A helical minibinder against a Hymenobacter DUF7878 domain-containing protein

The surface that the binder covered was a patch of helices and loops on a DUF7878 domain-containing protein from Hymenobacter. It offered tyrosine rings, several acidic side chains, and some leucines and lysines. The structures and changes in binding that follow all came from computation, and none from experiment.

The target had this sequence: MKFLFRITEVNKALLIKYPYAALDGSLTVLIKEVMFFDNEGISLLDFAMCVGKWLKEIATGSFLDFDYSSNEYEENPVLHFSRINNHYYTLHSAWVESYADNILGLGEITHCLRIFLQELDTYMQQEYGVAFSNIPLLTLH

The 63-residue starting binder had this one: MTPIEKLVARIVRQLGEMYPGPRAARVLAELSADLPSLSYDEVLRRADEINARLEEIDREDAQ

Computed backbone of the complex, before any changes:
């Protein structure tokens, strides 16, 4: 699977103090090269923060569901990984009307989300001079 | 949701995650309630004031 992003709007005046309000973007999720989710209006750093927190829980052996929801959206969850067991999850979104069942390995999910975080961090450094290490709650582990 | 409402939602979420203690959460909720009705510049000024207040609370509660 792949998590792809594109930054669609940046407010540079906010990047230092309120980085979570500074960016809008699109998020695309591919499962075996098939588009599951492709939407704009995403707070990418807020999504990244939720990813980072969940990856920390998984790394410590707490096999929780992943949830990305926000009160800024009318329909939630935006993305949700429902645990079947400690090795397999299913992916859901209130923004997707129909999709085939997608049973996904935890190892694949976490690997692909770590790649997403690294790519977003690199992009932020290159384009805006702001690393995750300088953004509250986004320090990589 | 309006652009101001989105801005407020994202700022409030950031501040809540930075200062998760129960007293800080209550003060954040109280001080942020009227933010969606303010102008962009007023929201930013108020957010800076709220952040300073929450940082003080967090420091006091850590003692």
């Amino acid at each position: 699977m792949k998590f792809l992003f594109r930054i669609t709007e940046v407010n540079k005046a906010l990047l230092i103090k309120y980085p979570y309000a500074a960016l809008d973007g699109s998020l695309t999720v591919l499962i075996k090269e098939v588009m599951f989710f492709d939407n704009e209006g995403i707070s990418l750093l807020d999504f990244a923060m939720c990813v980072g927190k969940w990856l920390k829980e998984i790394a410590t052996g707490s096999f929780l569901d992943f949830d990305y929801s926000s009160n800024e959206y009318e329909e939630n969850p935006v993305l949700h990984f429902s645990r079947i067991n400690n090795h397999y999850y299913t992916l859901h979104s209130a923004w997707v009307e129909s999709y085939a069942d997608n049973i996904l390995g935890l190892g694949e999910i976490t690997h692909c989300l770590r790649i997403f975080l690294q790519e977003l961090d690199t992009y932020m450094q290159q384009e805006y001079g702001v690393a995750f290490s300088n953004i509250p709650l986004l320090t990589l582990h | 949701m309006t652009p101001i409402e989105k801005l407020v939602a994202r700022i409030v979420r950031q501040l809540g995650e930075m200062y998760p203690g129960p007293r800080a959460a209550r003060v954040l909720a109280e001080l942020s309630a009227d933010l969606p009705s303010l102008s962009y510049d007023e929201v930013l000024r108020r957010a800076d004031e709220i952040n300073a207040r929450l940082e003080e609370i967090d420091r006091e509660d850590a003692q």

Binder helix 1 lay against target Y18 and Y20 and reached the target's acidic D24, D46 and E72. Binder helix 3 met target N11, L14, K17 and Y18, while helix 2 made no lasting contact. Each design was built on the best one so far, which I will call the template, and its mutations were carried forward only if it surpassed that template.

1. The first design changed I to Y at position 11 and E to W at position 17, both in binder helix 1. I11 had rested on target Y18, while E17 had touched target M49 and L137 and formed a salt bridge with target K53. Predicted affinity decreased sharply, and no reliable binding pose emerged. The larger rings may have crowded the interface, but their effects could not be separated.

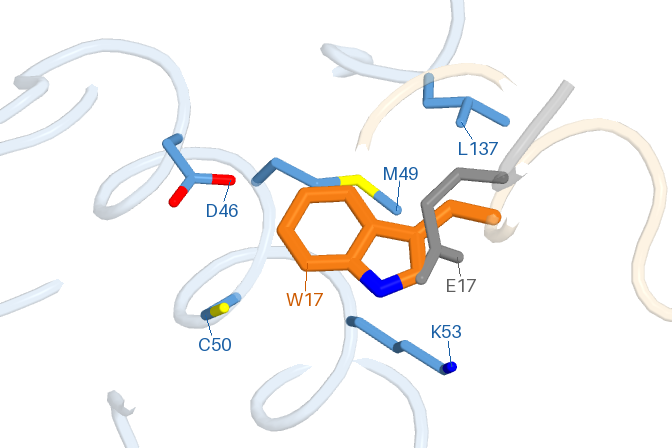
E to W at binder position 17, with the old side chain gray, the new one orange, and target D46, M49, C50, K53 and L137 blue. Each close-up shows one of several predicted models, with close polar atoms joined by dashes; the description keeps to bonds found in a majority of the models.

2. Next came G to A at position 16, a helix 1 site with no lasting hold on the target. Predicted affinity was essentially unchanged. Alanine made no lasting contact either, and although it generally suits a helix better than glycine, that brought no evident benefit here.

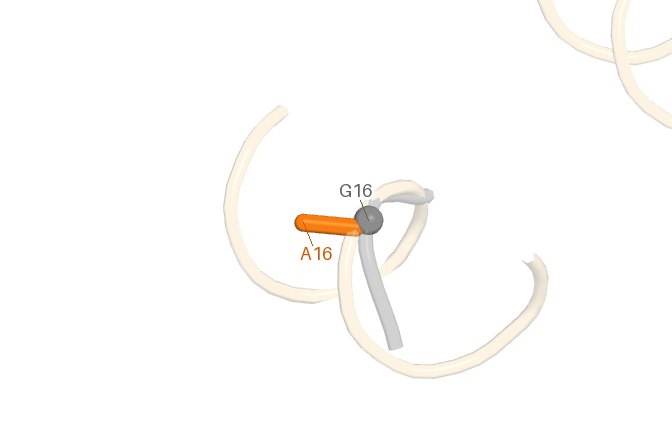
G to A at binder position 16, with no target residue near enough to draw.

3. This design changed R to F at position 10 in helix 1. The arginine had lain against target Y20, A21, S43 and E72, hydrogen bonded to the backbone of target L23, and formed salt bridges with target D24 and E72. The result was far inferior by the score, with no dependable placement of the binder. Phenylalanine has neither a charge nor a side-chain donor, so it probably left those polar partners unsatisfied.

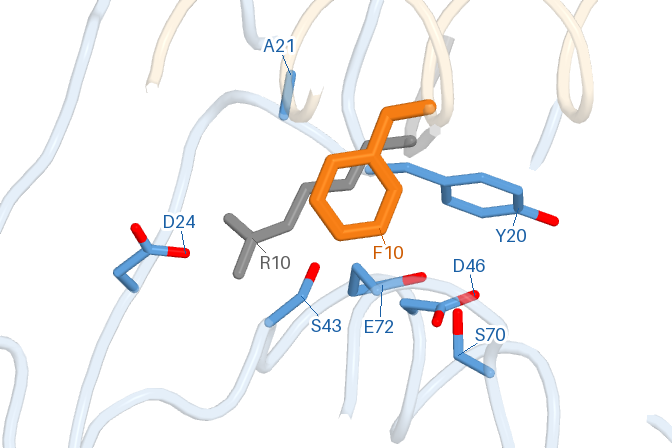
R to F at binder position 10, among target Y20, A21, D24, S43 and E72.

4. In helix 2, S to D at position 37 replaced a serine that had no stable partner on the target. The design came out about level with the template. The aspartate found no partner either, suggesting that its charge sat too far away to matter.

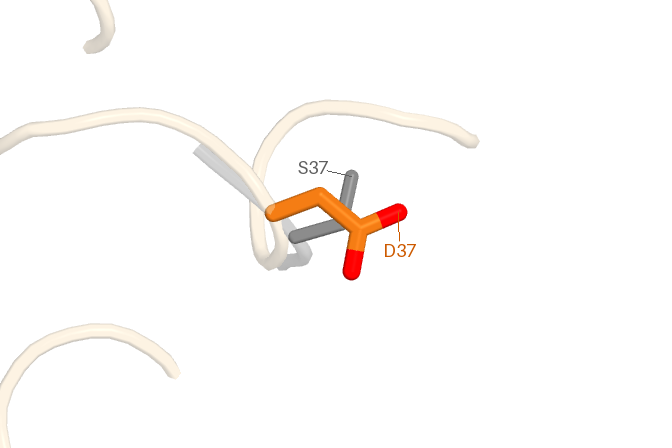
S to D at binder position 37, with no target residue within drawing range.

5. Here I to Y at position 11 was paired with E to T at position 17. The old residues had touched target Y18 and target M49, K53 and L137, respectively. There was a large decrease in predicted affinity, and the complex could not be modelled with confidence. Binder Y11, shared with design 1, was the natural suspect, although both designs also removed binder E17.

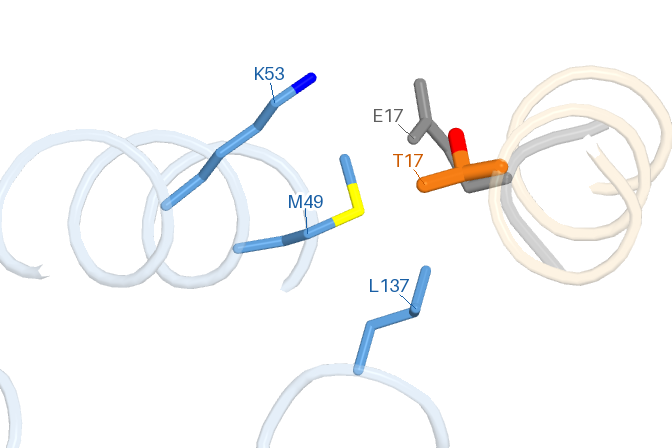
E to T at binder position 17, beside target M49, K53 and L137.

6. The next design combined I to L at position 11 with L to E at position 44, in helix 3. The isoleucine had leaned on target Y18 and the leucine on target L14. Predicted affinity decreased. Both replacements kept those partners, and binder L7 gained contact with target L14 and A21, but binder Y40 lost its hydrogen bond to target N11. Placing a carboxylate against a leucine may have been costly, though neither mutation was tested alone.

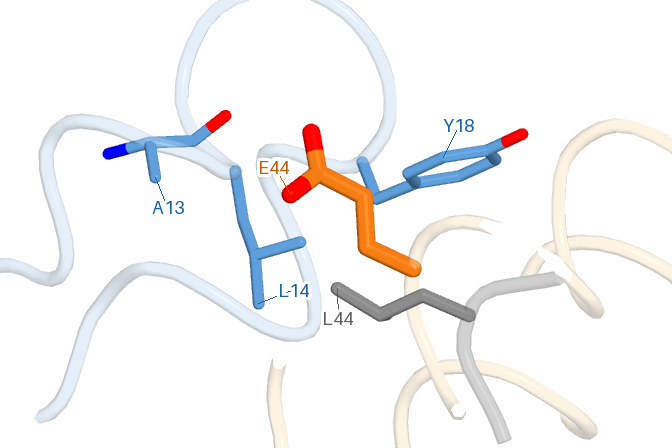
L to E at binder position 44, near target A13, L14 and Y18.

7. Back in helix 2, L to R at position 31 replaced a leucine that made no persistent target contact. This design was superior by the score and became the template. The arginine made no persistent contact either, so the interface contacts did not explain the gain.

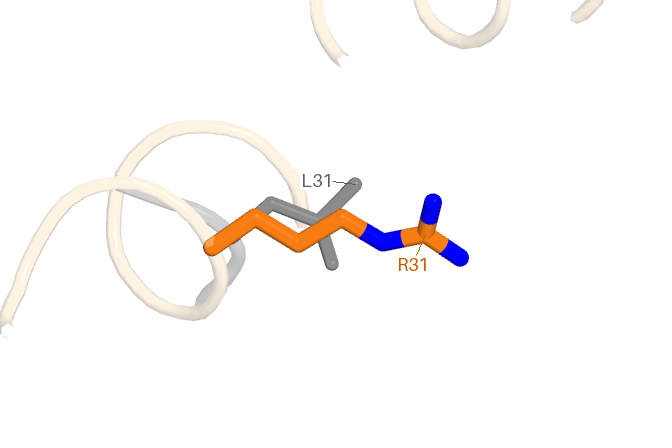
L to R at binder position 31, with no target residue close enough to appear.

8. With R to H at position 10, the mutation fell on the arginine that bridged target D24 and E72 and lay against target Y20 and A21. Predicted affinity decreased greatly. Histidine still touched target Y20 and A21 and hydrogen bonded to target S43 and E72, but the salt bridges were gone. Binder R13 and E17 lost packing contacts too. A shorter, mostly neutral side chain apparently could not stand in for arginine's reach and charge.

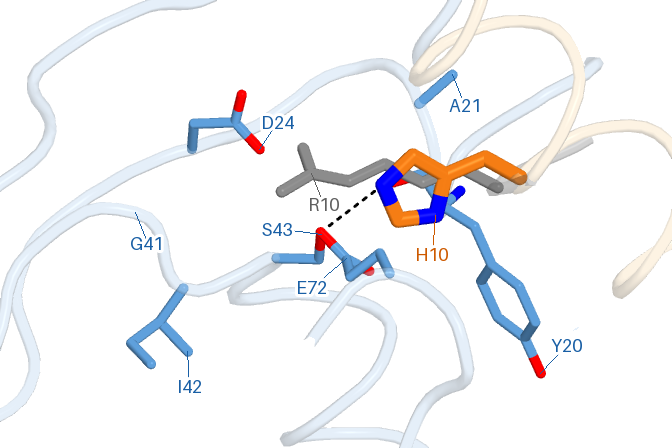
R to H at binder position 10, surrounded by target Y20, A21, D24, S43 and E72.

9. In helix 3, D to E at position 48 lengthened an aspartate that had formed a salt bridge with target K17 and hydrogen bonds with target Y18. By the score, the design was far inferior. Glutamate kept the salt bridge and a hydrogen bond, but the backbones of binder residues 47 and 48 no longer bonded to target Y18. The extra methylene probably nudged the helix away from that tyrosine, even though the charge was conserved.

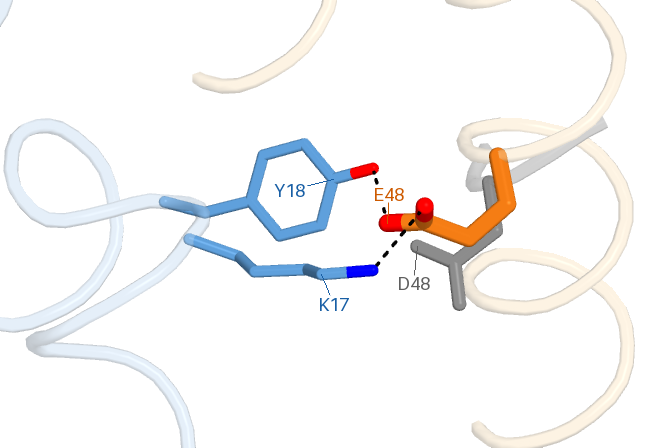
D to E at binder position 48, next to target K17 and Y18.

10. Two helix 3 mutations came together, N to F at position 51 and D to E at position 58. The asparagine had only grazed target Y18, and the aspartate had no regular contact. Predicted affinity increased, and both mutations entered the template. Binder F51 settled against target K17 and Y18, while binder E58 remained unengaged. A ring covering the tyrosine and the lysine's hydrocarbon stem was a plausible reason, though this design alone could not apportion the credit.

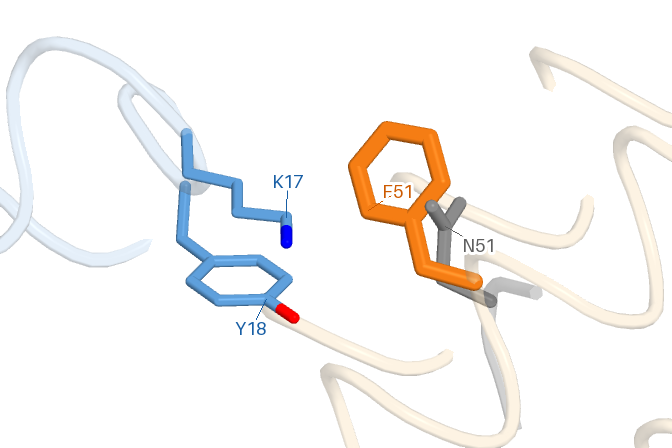
N to F at binder position 51, alongside target K17 and Y18.

11. Near the start of helix 1, K to L at position 6 replaced a lysine that just brushed target E72. An increase in predicted affinity made this the new template. Leucine packed against target E72, binder R13 gained contact with target Y20 and S70, and binder R10 switched its hydrogen bond from the backbone of target L23 to that of G41. Contacts with target M49 and P136 were lost. Close packing seemed worth more here than a loosely placed opposite charge.

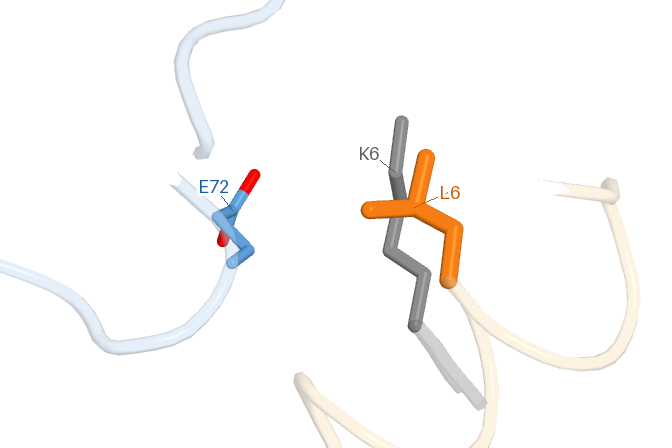
K to L at binder position 6, beside target E72.

12. Then came Q to R at position 14 in helix 1. The glutamine had hydrogen bonded to the backbone of target K17 and Y20, nestled among target Y18, P19, Y20 and L137. Predicted affinity decreased steeply, and no trustworthy pose remained. Arginine was probably too long for this niche, and its side chain could not accept a hydrogen bond as an amide can.

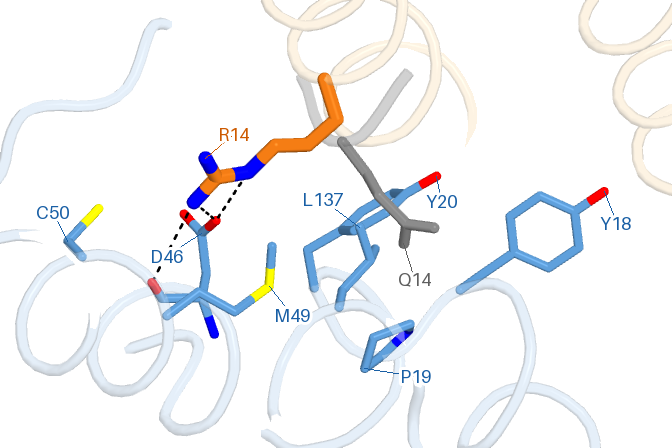
Q to R at binder position 14, among target Y18, P19, Y20, D46 and L137.

13. This design joined R to L at position 10 with D to S at position 48. The arginine had paired with target D24 and E72, and the aspartate with target K17 and Y18. It proved far inferior by the score, and the binder had no convincing placement. Removing salt bridges from both contacting helices was the likely cause, although the serine's own share was unknown.

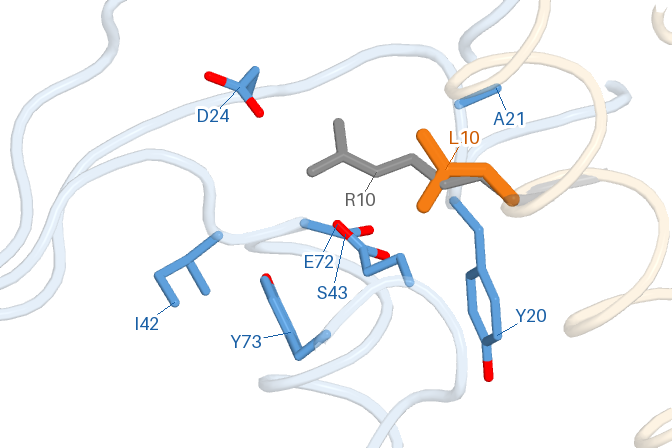
R to L at binder position 10, laid onto the earlier design's pose, with target Y20, A21, D24, S43 and E72.

14. A single mutation, R to N at position 10, replaced the arginine that reached target D24, E72 and the backbone of target G41. Predicted affinity decreased by a wide margin, leaving the pose uncertain. Asparagine is polar but short and neutral. Like the other replacements here, it suggested that the site needed a long, positively charged side chain.

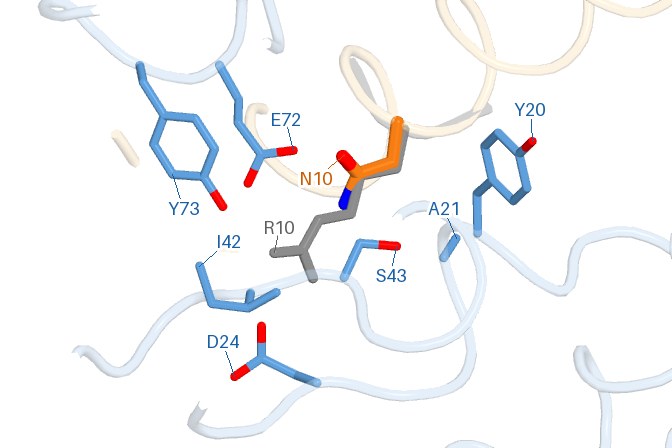
R to N at binder position 10, overlaid on the earlier design's pose, with target Y20, A21, D24, S43 and E72.

15. In helix 3, A to F at position 47 enlarged a residue that touched target Y18 and bonded to it through its own backbone. Predicted affinity held about steady, so the template kept alanine. Phenylalanine preserved both interactions, and binder I11 picked up target A21. The ring itself found no new partner, which may be why it added little.

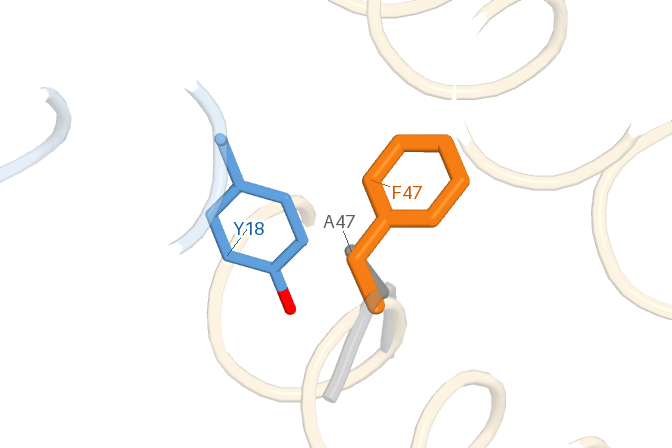
A to F at binder position 47, next to target Y18.

16. The mutation F to E at position 51 exchanged the ring lying on target K17 and Y18 for a carboxylate. The design was inferior by the score. Glutamate made no sustained contact, despite the nearby lysine. Binder L44 gained contact with target Y18, but binder A47 lost its backbone hydrogen bond to it. This supported the idea that nonpolar packing at position 51 had helped in design 10.

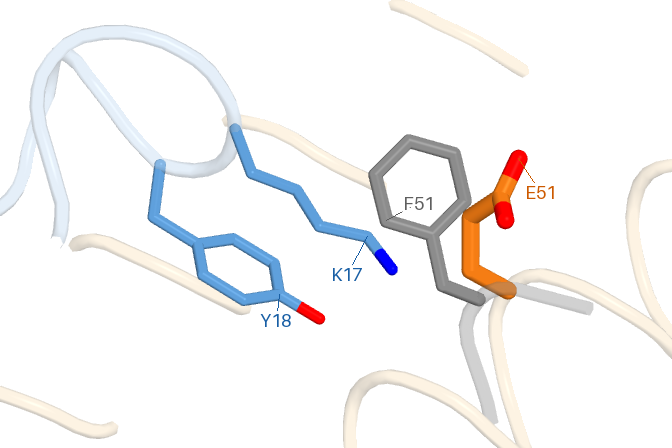
F to E at binder position 51, near target K17 and Y18.

17. With L to M at position 6, the leucine resting on target E72 gave way to an unbranched side chain. Predicted affinity decreased. Methionine scarcely reached that glutamate, and binder Q14 lost its hydrogen bond to the backbone of target Y20. Since flexible lysine had also made little contact, leucine's shape probably mattered beyond its hydrophobicity.

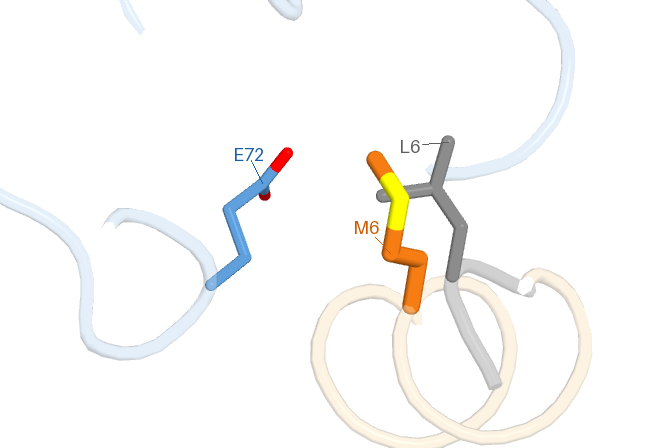
L to M at binder position 6, with target E72.

18. In helix 1, I to V at position 11 shortened the side chain that leaned on target Y18. The design roughly tied with the template by the score, and isoleucine stayed. Valine kept the same contact, suggesting that a compact branched side chain was enough.

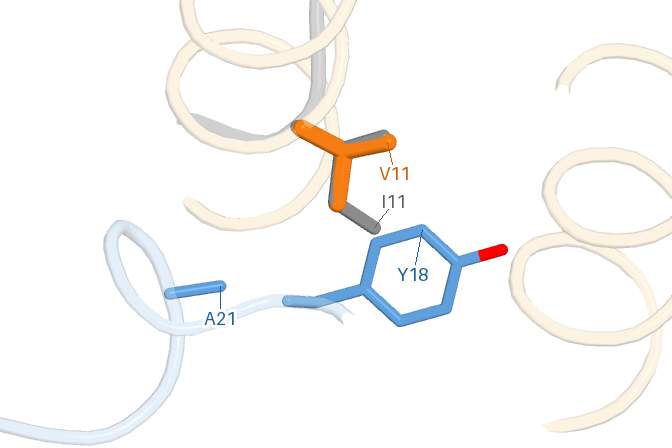
I to V at binder position 11, beside target Y18 and A21.

The best overall was design 11, far superior to the start by the score and with a confidently predicted interface. It carried K to L at position 6, L to R at position 31, N to F at position 51 and D to E at position 58.

Its sequence was: MTPIELLVARIVRQLGEMYPGPRAARVLAERSADLPSLSYDEVLRRADEIFARLEEIEREDAQ

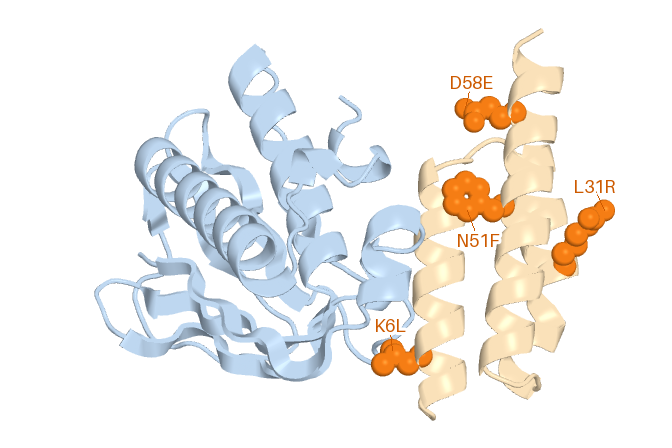
The whole final complex, with the target pale blue, the binder pale orange, and the side chains that differ from the start as orange spheres.

So what did this target want from a binder? On helix 1, the predictions favored arginine at position 10, reaching target D24 and E72, and glutamine at 14, bonding to the target backbone. They also favored leucine at 6 against target E72, and isoleucine or valine at 11 against target Y18. Binder R13 paired with target D46, though it was never varied.

On helix 3, the predictions favored a close fit around target K17 and Y18, with a short aspartate at position 48 and a phenylalanine at 51, while 47 accepted alanine or phenylalanine. Away from the interface, they preferred arginine at 31 for reasons that remained unclear.

The changes to avoid, by these predictions, were replacing binder R10, lengthening the side chains at 14 or 48, and putting glutamate at 51 or methionine at 6. Tyrosine at 11, the loss of glutamate at 17 and glutamate at 44 were also suspect, but appeared only in paired mutations. At positions 6, 48 and 51, a complementary charge alone was not enough for the best predicted affinity, which seemed to depend on how the side chain fitted.